Substitutions in a minibinder against an RNA 2',3'-cyclic phosphodiesterase

The target was the RNA 2',3'-cyclic phosphodiesterase of Candidatus Woesearchaeota.

Target sequence: MRLFIAVALPDDERAQLARYQEQVDVAGLRPARQFHVTLRFIGEQLPDDCDLDALKERLSRFCFRPFDASLTAIGSFGSRVVWTGVSGAWQELKRNVDDALGFPAGQDAEPGFVPHVTLFRAKMPGGSGTMDLTRFPAPPTLRFTVSHVTLYESTLTSQGPVYTALAQSI

Starting binder: QENEEIDDELLDAAARLQSNIEAAIENGEPKKLDESWLAKYEKAIKDYIDEMQQGGSSSKDNREFLKELIKAYFYLEYFFKKKQQ

Co-folded model of the target and the binder:
């Protein structure tokens, strides 16, 4: 069982990102099929004294003030993940979600939180551990409203990962 | 068809951790580098290994990524030994 907490992008914005992916001609890339901003990768590590049903109940009661987000700039995690950054109140949202669910809060508890949307994953190892980002156009100019947080289960199938929504915030 | 891929969220999480560690070392900003990072990085490596074993396959690409994670772990450990003298 692989759990994560994320904000899905709306359909119109996902279509624009899919069009962006078509414009990128870099060998060895595979396009992301899902567009979301991950707030926490849980895996199997639930909060202390919390089972999955309790986690779902806590998220289902969570609410927050919606905010606008925009795509910012292309970045990478090493040589294997290419993403666009996103602006908005992501640090506050992550802190409040973590608190509501019973996880240790803030960057000290999950170091190096970078709000992002994955666009490509490369299969080829990079030399120095970074991607050559000069090959990527600027992300499209997009704005969207962040109003819900979803708990997903990821299941690896013969056709790739399948994400199932288990619970959603108010 | 071939079961070469790891769970995309696990790959992204591991890649993020590796990138953050490498950037902090290169920038000379060790504030976010303490012994808790060793434990978190070790956990990411273990989770990646477990995912590869559950998939029943080990592609060259996955083995190379795992090697990069292990190199970053030992570089971080060396950094802490040097910082402590």
């Amino acid at each position: 069982m692989r759990l994560f907490i994320a904000v899905a992008l709306p359909d119109d914005e996902r279509a624009q990102l899919a069009r962006y992916q078509e414009q990128v001609d870099v060998a060895g890339l595979r396009p992301a099929r899902q567009f979301h901003v991950t707030l926490r990768f849980i895996g199997e590590q639930l909060p202390d004294d919390c089972d999955l049903d309790a986690l779902k109940e806590r998220l289902s009661r969570f609410c927050f003030r919606p905010f606008d987000a925009s795509l910012t700039a292309i970045g990478s995690f090493g040589s294997r993940v290419v993403w666009t950054g996103v602006s908005g109140a992501w640090q506050e949202l992550k802190r409040n979600v973590d608190d509501a669910l019973g996880f240790p809060a803030g960057q000290d508890a999950e170091p190096g939180f970078v709000p992002h949307v994955t666009l490509f994953r490369a299969k080829m190892p990079g030399g120095s551990g970074t991607m050559d980002l000069t090959r990527f156009p600027a992300p499209p100019t997009l704005r969207f409203t962040v109003s819900h947080v979803t708990l997903y289960e990821s299941t690896l199938t013969s056709q790739g990962p399948v994400y199932t929504a288990l619970a959603q915030s108010i | 068809q071939e079961n070469e891929e790891i769970d995309d969220e696990l790959l992204d999480a591991a890649a993020r951790l590796q990138s953050n560690i490498e950037a902090a070392i290169e920038n000379g900003e060790p504030k976010k580098l303490d012994e808790s990072w060793l434990a978190k990085y070790e956990k990411a490596i273990k989770d990646y290994i477990d995912e590869m074993q559950q998939g029943g396959s080990s592609s060259k690409d996955n083995r190379e990524f795992l090697k990069e994670l292990i190199k970053a772990y030992f570089y971080l450990e060396y950094f802490f030994k040097k910082k402590q003298q």

All structures and effects were computed by comparing predicted interfaces, and none was measured.

The variant with R to L at position 16, E to Y at 22 and K to H at 32 was predicted to keep about the affinity of the starting binder, which remained the reference. In helix 1, L16 retained packing on target F77 and reached V114, but lost the arginine's bonds to target E110 and G112. New contacts from Y22 to target S128 and H32 to target P111 may have compensated.

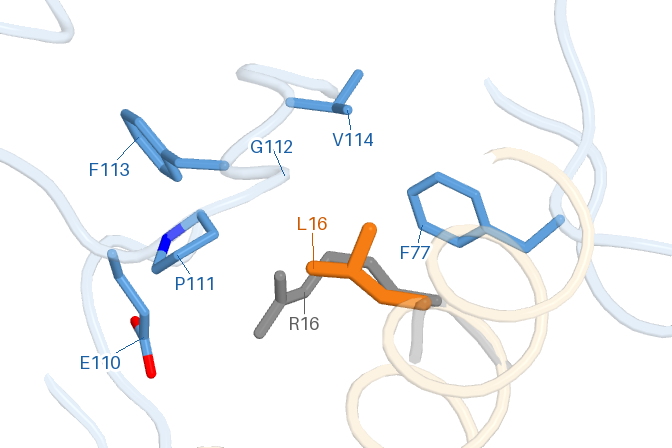
R to L at position 16 near target F77, E110 and V114, with the old side chain gray, the new one orange and target residues blue. The close-ups each come from a single predicted structure, whose polar contacts are dashed; a bond that most other predictions lack is treated as absent in the text.

The binder was changed by D to Y at position 8, D to E at 12 and D to E at 47, and predicted binding was impaired. In helix 1, Y8 still lay against target R121 and P161 but could not form the aspartate's salt bridges to R30 and R121, a plausible cost. E12 kept its bonds to target T118 and R121 and added H116, while E47 met target Q45.

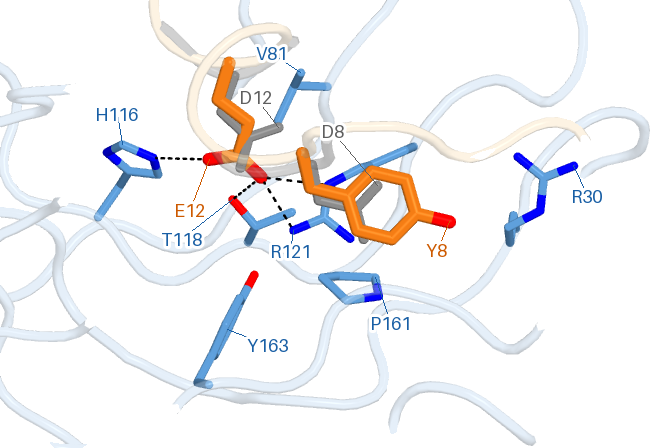
D to Y at position 8 and D to E at 12, with target R30, T118 and R121.

For L to F at position 11, K to E at 71 and A to I at 72, predicted binding was higher, and this variant became the reference. In helix 1, L11 had only grazed the target, whereas the larger ring packed against target R80, V81 and R121. Positions 71 and 72 in helix 3 made no lasting contact, but binder E68 gained a salt bridge to target R80. Either new interaction may have helped.

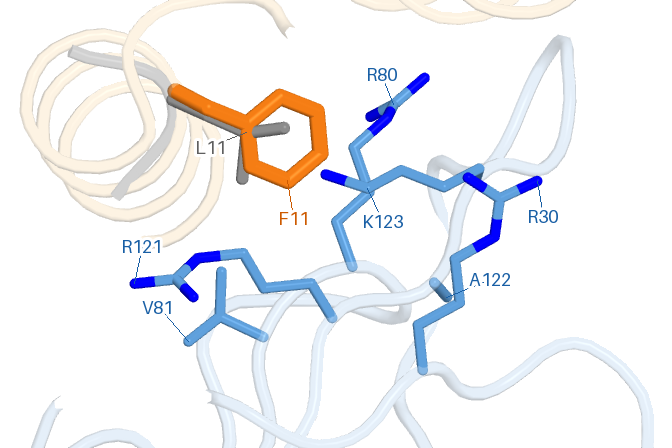
L to F at position 11, with target R80, V81 and R121.

The variant with N to K at position 3, D to K at 8 and Y to Q at 48 was predicted to lose much of its affinity, and no reliable complex was obtained. Of the replaced residues, only D8 had consistently engaged the target. Lysine there would face target R121 with a like charge, suggesting repulsion.

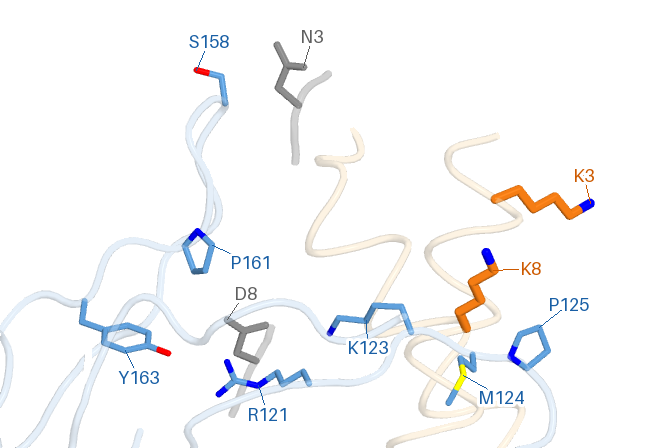
D to K at position 8 and N to K at 3, overlaid on the reference pose near target R121 and P161.

Substituting D to I at position 12, S to Q at 36 and I to K at 72 severely impaired predicted binding and left the binder's placement uncertain. Isoleucine could reproduce neither the hydrogen bond from D12 to target T118 nor its salt bridge to R121. S36 in helix 2 had bonded to target D108, so its replacement may also have mattered.

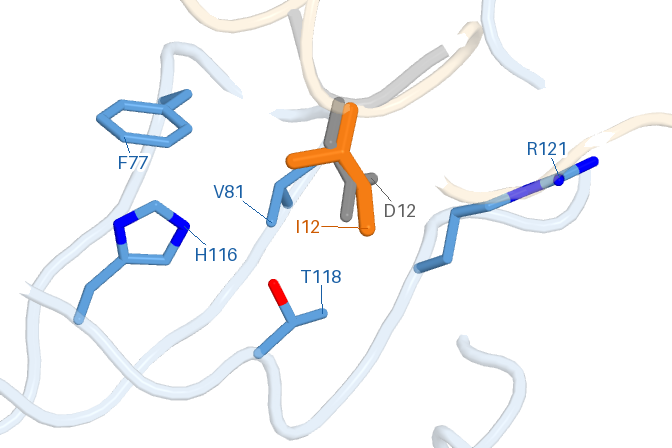
D to I at position 12, with target V81, T118 and R121.

For D to E at position 8, L to W at 10 and Y to K at 41, predicted binding was far lower, without a dependable pose. E8 preserved the charge that paired with target R121 but lengthened the side chain, and tryptophan may have been too bulky where L10 had rested on target F41. Binder Y41 had made no stable contact.

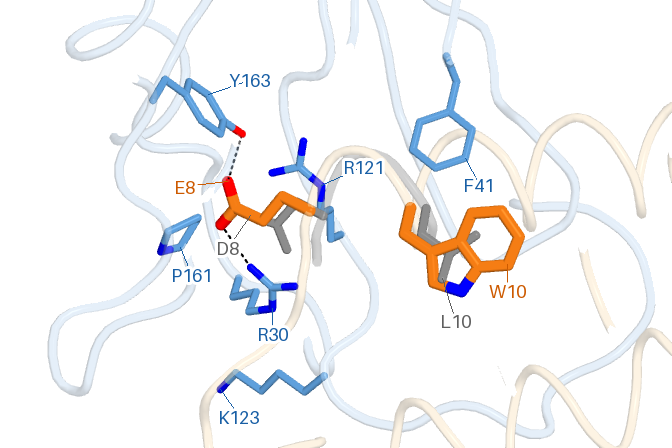
D to E at position 8 and L to W at 10, with target F41 and R121.

The variant with E to Y at position 9, F to D at 11 and W to V at 37 was predicted to lose affinity heavily and could not be placed with confidence. E9 in helix 1 had hydrogen-bonded to target H36 and T38, F11 had covered target V81 and its neighbors, and W37 had lain against target E110 and P111. Losing any of these could have contributed.

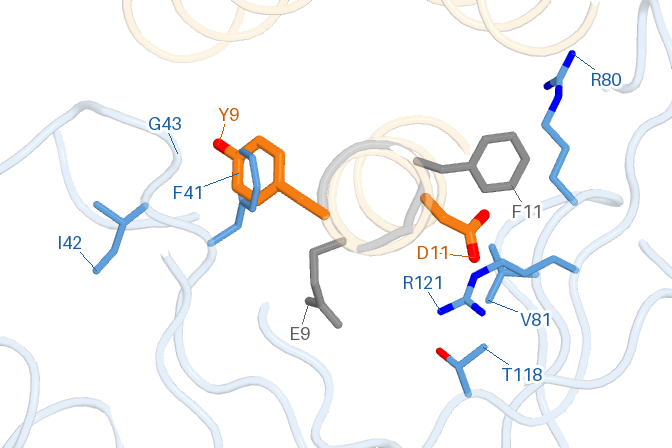
E to Y at position 9 and F to D at 11, overlaid on the reference pose near target F41, V81 and R121.

Helix 1 was changed by Q to E at position 18, S to F at 19 and N to L at 20. Predicted binding was enhanced, and the variant became the reference. E18 turned a glancing contact with target R80 into a salt bridge. F19 gave up a hydrogen bond to the target G78 backbone but offered F77 an aromatic partner, while L20 remained peripheral. Binder D7 and the D8 backbone also gained hydrogen bonds to target Y163.

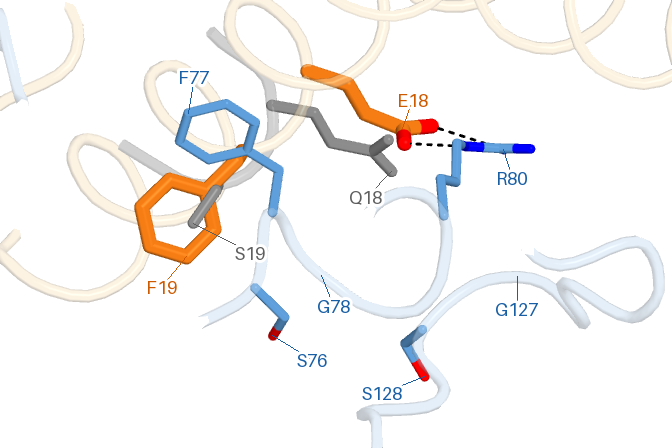
Q to E at position 18 and S to F at 19, with target F77, G78 and R80.

For D to F at position 8, D to Q at 12 and D to E at 61, predicted binding was much lower, and no credible pose emerged. Both aspartates that had paired with target R121 were neutralized together, a likely cause. D61 in helix 3 had paired with target K123, and its replacement kept the charge.

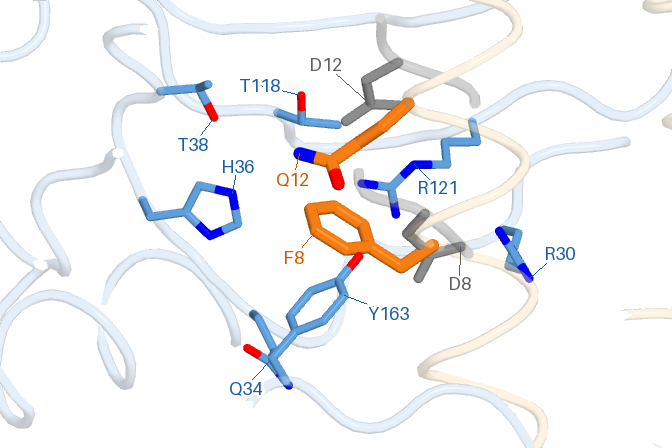
D to F at position 8 and D to Q at 12, overlaid on the reference pose near target R30, T118 and R121.

The variant with K to Q at position 40, D to N at 47 and F to M at 65 was predicted to lose affinity. In helix 2, Q40 lacked the lysine's salt bridge to target E110 and hydrogen bond to the F41 backbone. M65 in helix 3 touched only target R80, whereas F65 had packed on R30 and R121 through K123. The pose shifted, and these losses apparently outweighed removing the like-charge pairings of binder K40 with target R40 and binder D47 with target E44.

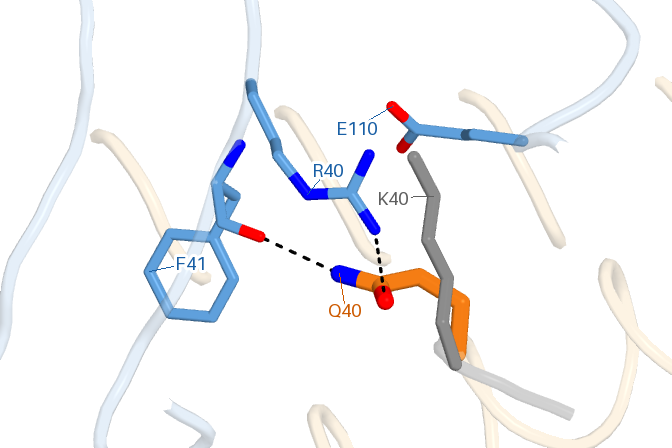
K to Q at position 40 near target R40, F41 and E110, with the old binder overlaid on the new pose.

Substituting E to I at position 4, A to W at 15 and K to W at 40 strongly impaired predicted binding. W15 extended its packing from target R80 to V81, and W40 lay on target F41, while I4 made no lasting contact. However, the binder moved and the polar bonds of K40 were again lost, suggesting that added bulk did not replace them.

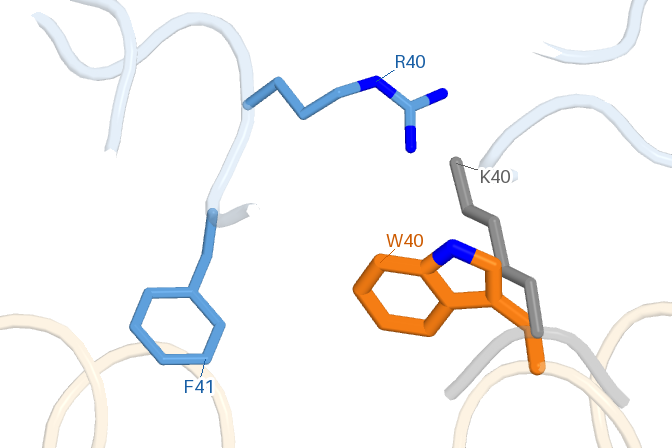
K to W at position 40 near target R40 and F41, with the old binder overlaid on the new pose.

For E to D at position 5, F to E at 65 and I to L at 72, predicted binding was far lower. D5 remained marginal, but E65 lost the ring's broad packing around target R121, and L72 lost the isoleucine's contact with target R80. The pose shifted, perhaps because helix 3 had less support.

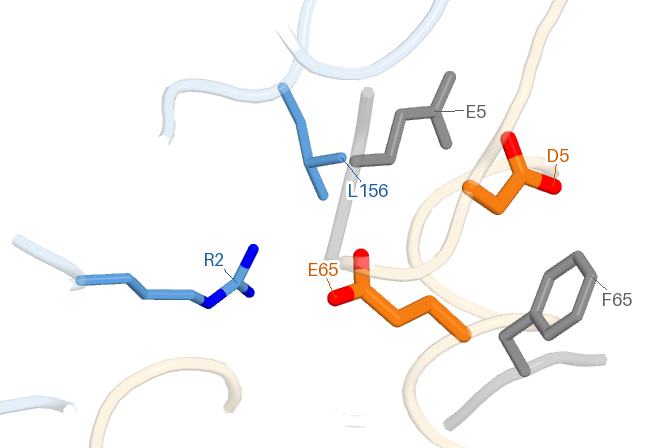
F to E at position 65 and E to D at 5 with target R2 and L156, the old binder overlaid on the new pose.

The variant with E to I at position 5, E to D at 9 and Y to W at 41 was predicted to lose substantial affinity. D9 still bonded to target H36 but no longer reached T38 or Y163, suggesting that length mattered as well as charge. W41 lost the tyrosine's contacts with target F41 and E110, while I5 gained one with target S158.

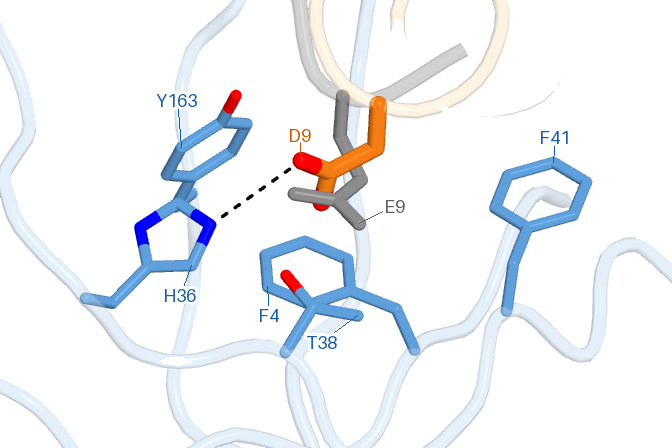
E to D at position 9, with target F4, H36, T38 and Y163.

The binder was changed by E to Q at position 2, N to Y at 3 and E to L at 9. Predicted binding was greatly impaired, and the pose was unresolved. The two loop positions had made little or no contact, so the likeliest cause was leucine's inability to hydrogen-bond to target H36 and T38.

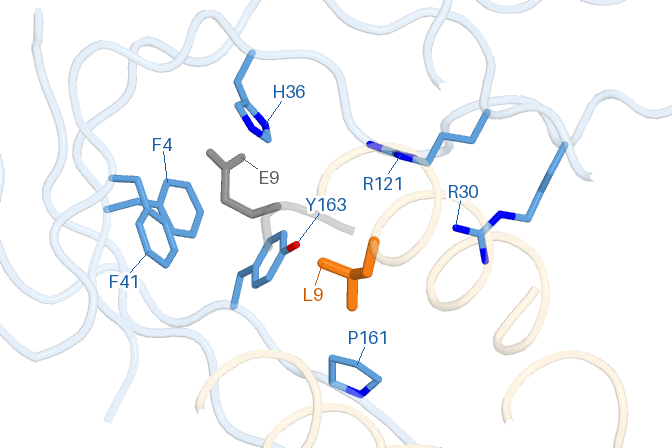
E to L at position 9, overlaid on the reference pose near target F4, H36 and F41.

For D to P at position 34, W to Y at 37 and E to L at 68, predicted binding was far higher, and this variant became the reference. P34, in the loop before helix 2, packed on target P111, and Y37 traded the tryptophan's packing for a hydrogen bond to target E110. L68 exchanged a salt bridge with target R80 for packing on R80 and M124. Binder S36 gained a backbone hydrogen bond to target Q45, and K40 settled against target F41 and I42. No single substitution could be credited.

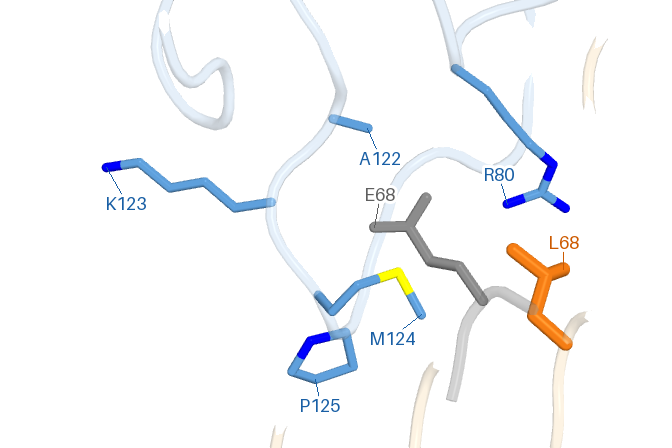
E to L at position 68, with target R80 and M124.

The variant with E to N at position 4, S to K at 36 and K to Q at 67 was predicted to lose much of its affinity. Positions 4 and 67 had made little or no contact. K36 lost the backbone bond to target Q45, and the contacts of Y37 with target E110 and K40 with target F41 also diminished, suggesting that helix 2 was less well seated.

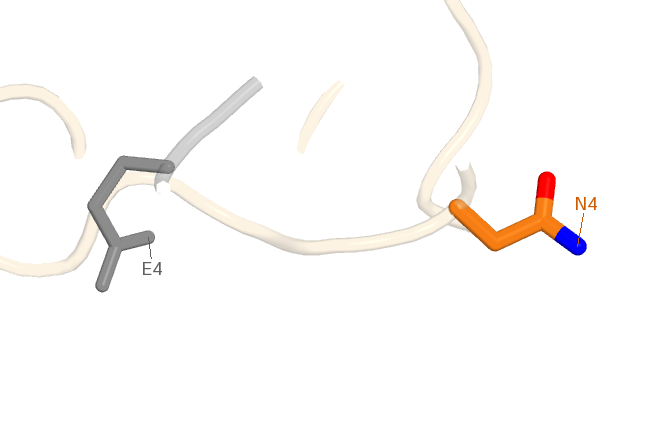
E to N at position 4, with the old binder overlaid on the new pose and no target residue near enough to draw.

The best design carried F11, E18, F19, L20, P34, Y37, L68, E71 and I72. It was predicted to bind far better than the starting binder, with a confidently modelled interface.

Final binder: QENEEIDDELFDAAARLEFLIEAAIENGEPKKLPESYLAKYEKAIKDYIDEMQQGGSSSKDNREFLKLLIEIYFYLEYFFKKKQQ

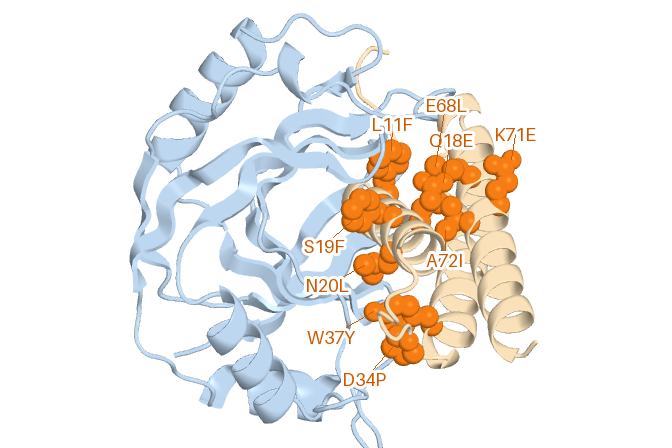
The final complex, with the target pale blue, the binder pale orange and side chains differing from the start as orange spheres.

Overall, the predictions favored an acidic core on helix 1: binder D8 and D12 facing target R121, and a full-length glutamate at position 9 reaching target H36 and T38. Around it they favored hydrophobic packing from L10 on target F41, F11 on V81, F19 on F77, P34 on P111 and L68 on M124, with E18 pairing with target R80. In helix 2 they favored a small serine at 36, and Y37 and K40 directed at target E110. Although substitutions were always tested in groups, the predictions argued against neutralizing, reversing or resizing the acidic core, replacing K40 or F65, and adding bulk at positions 10 or 36.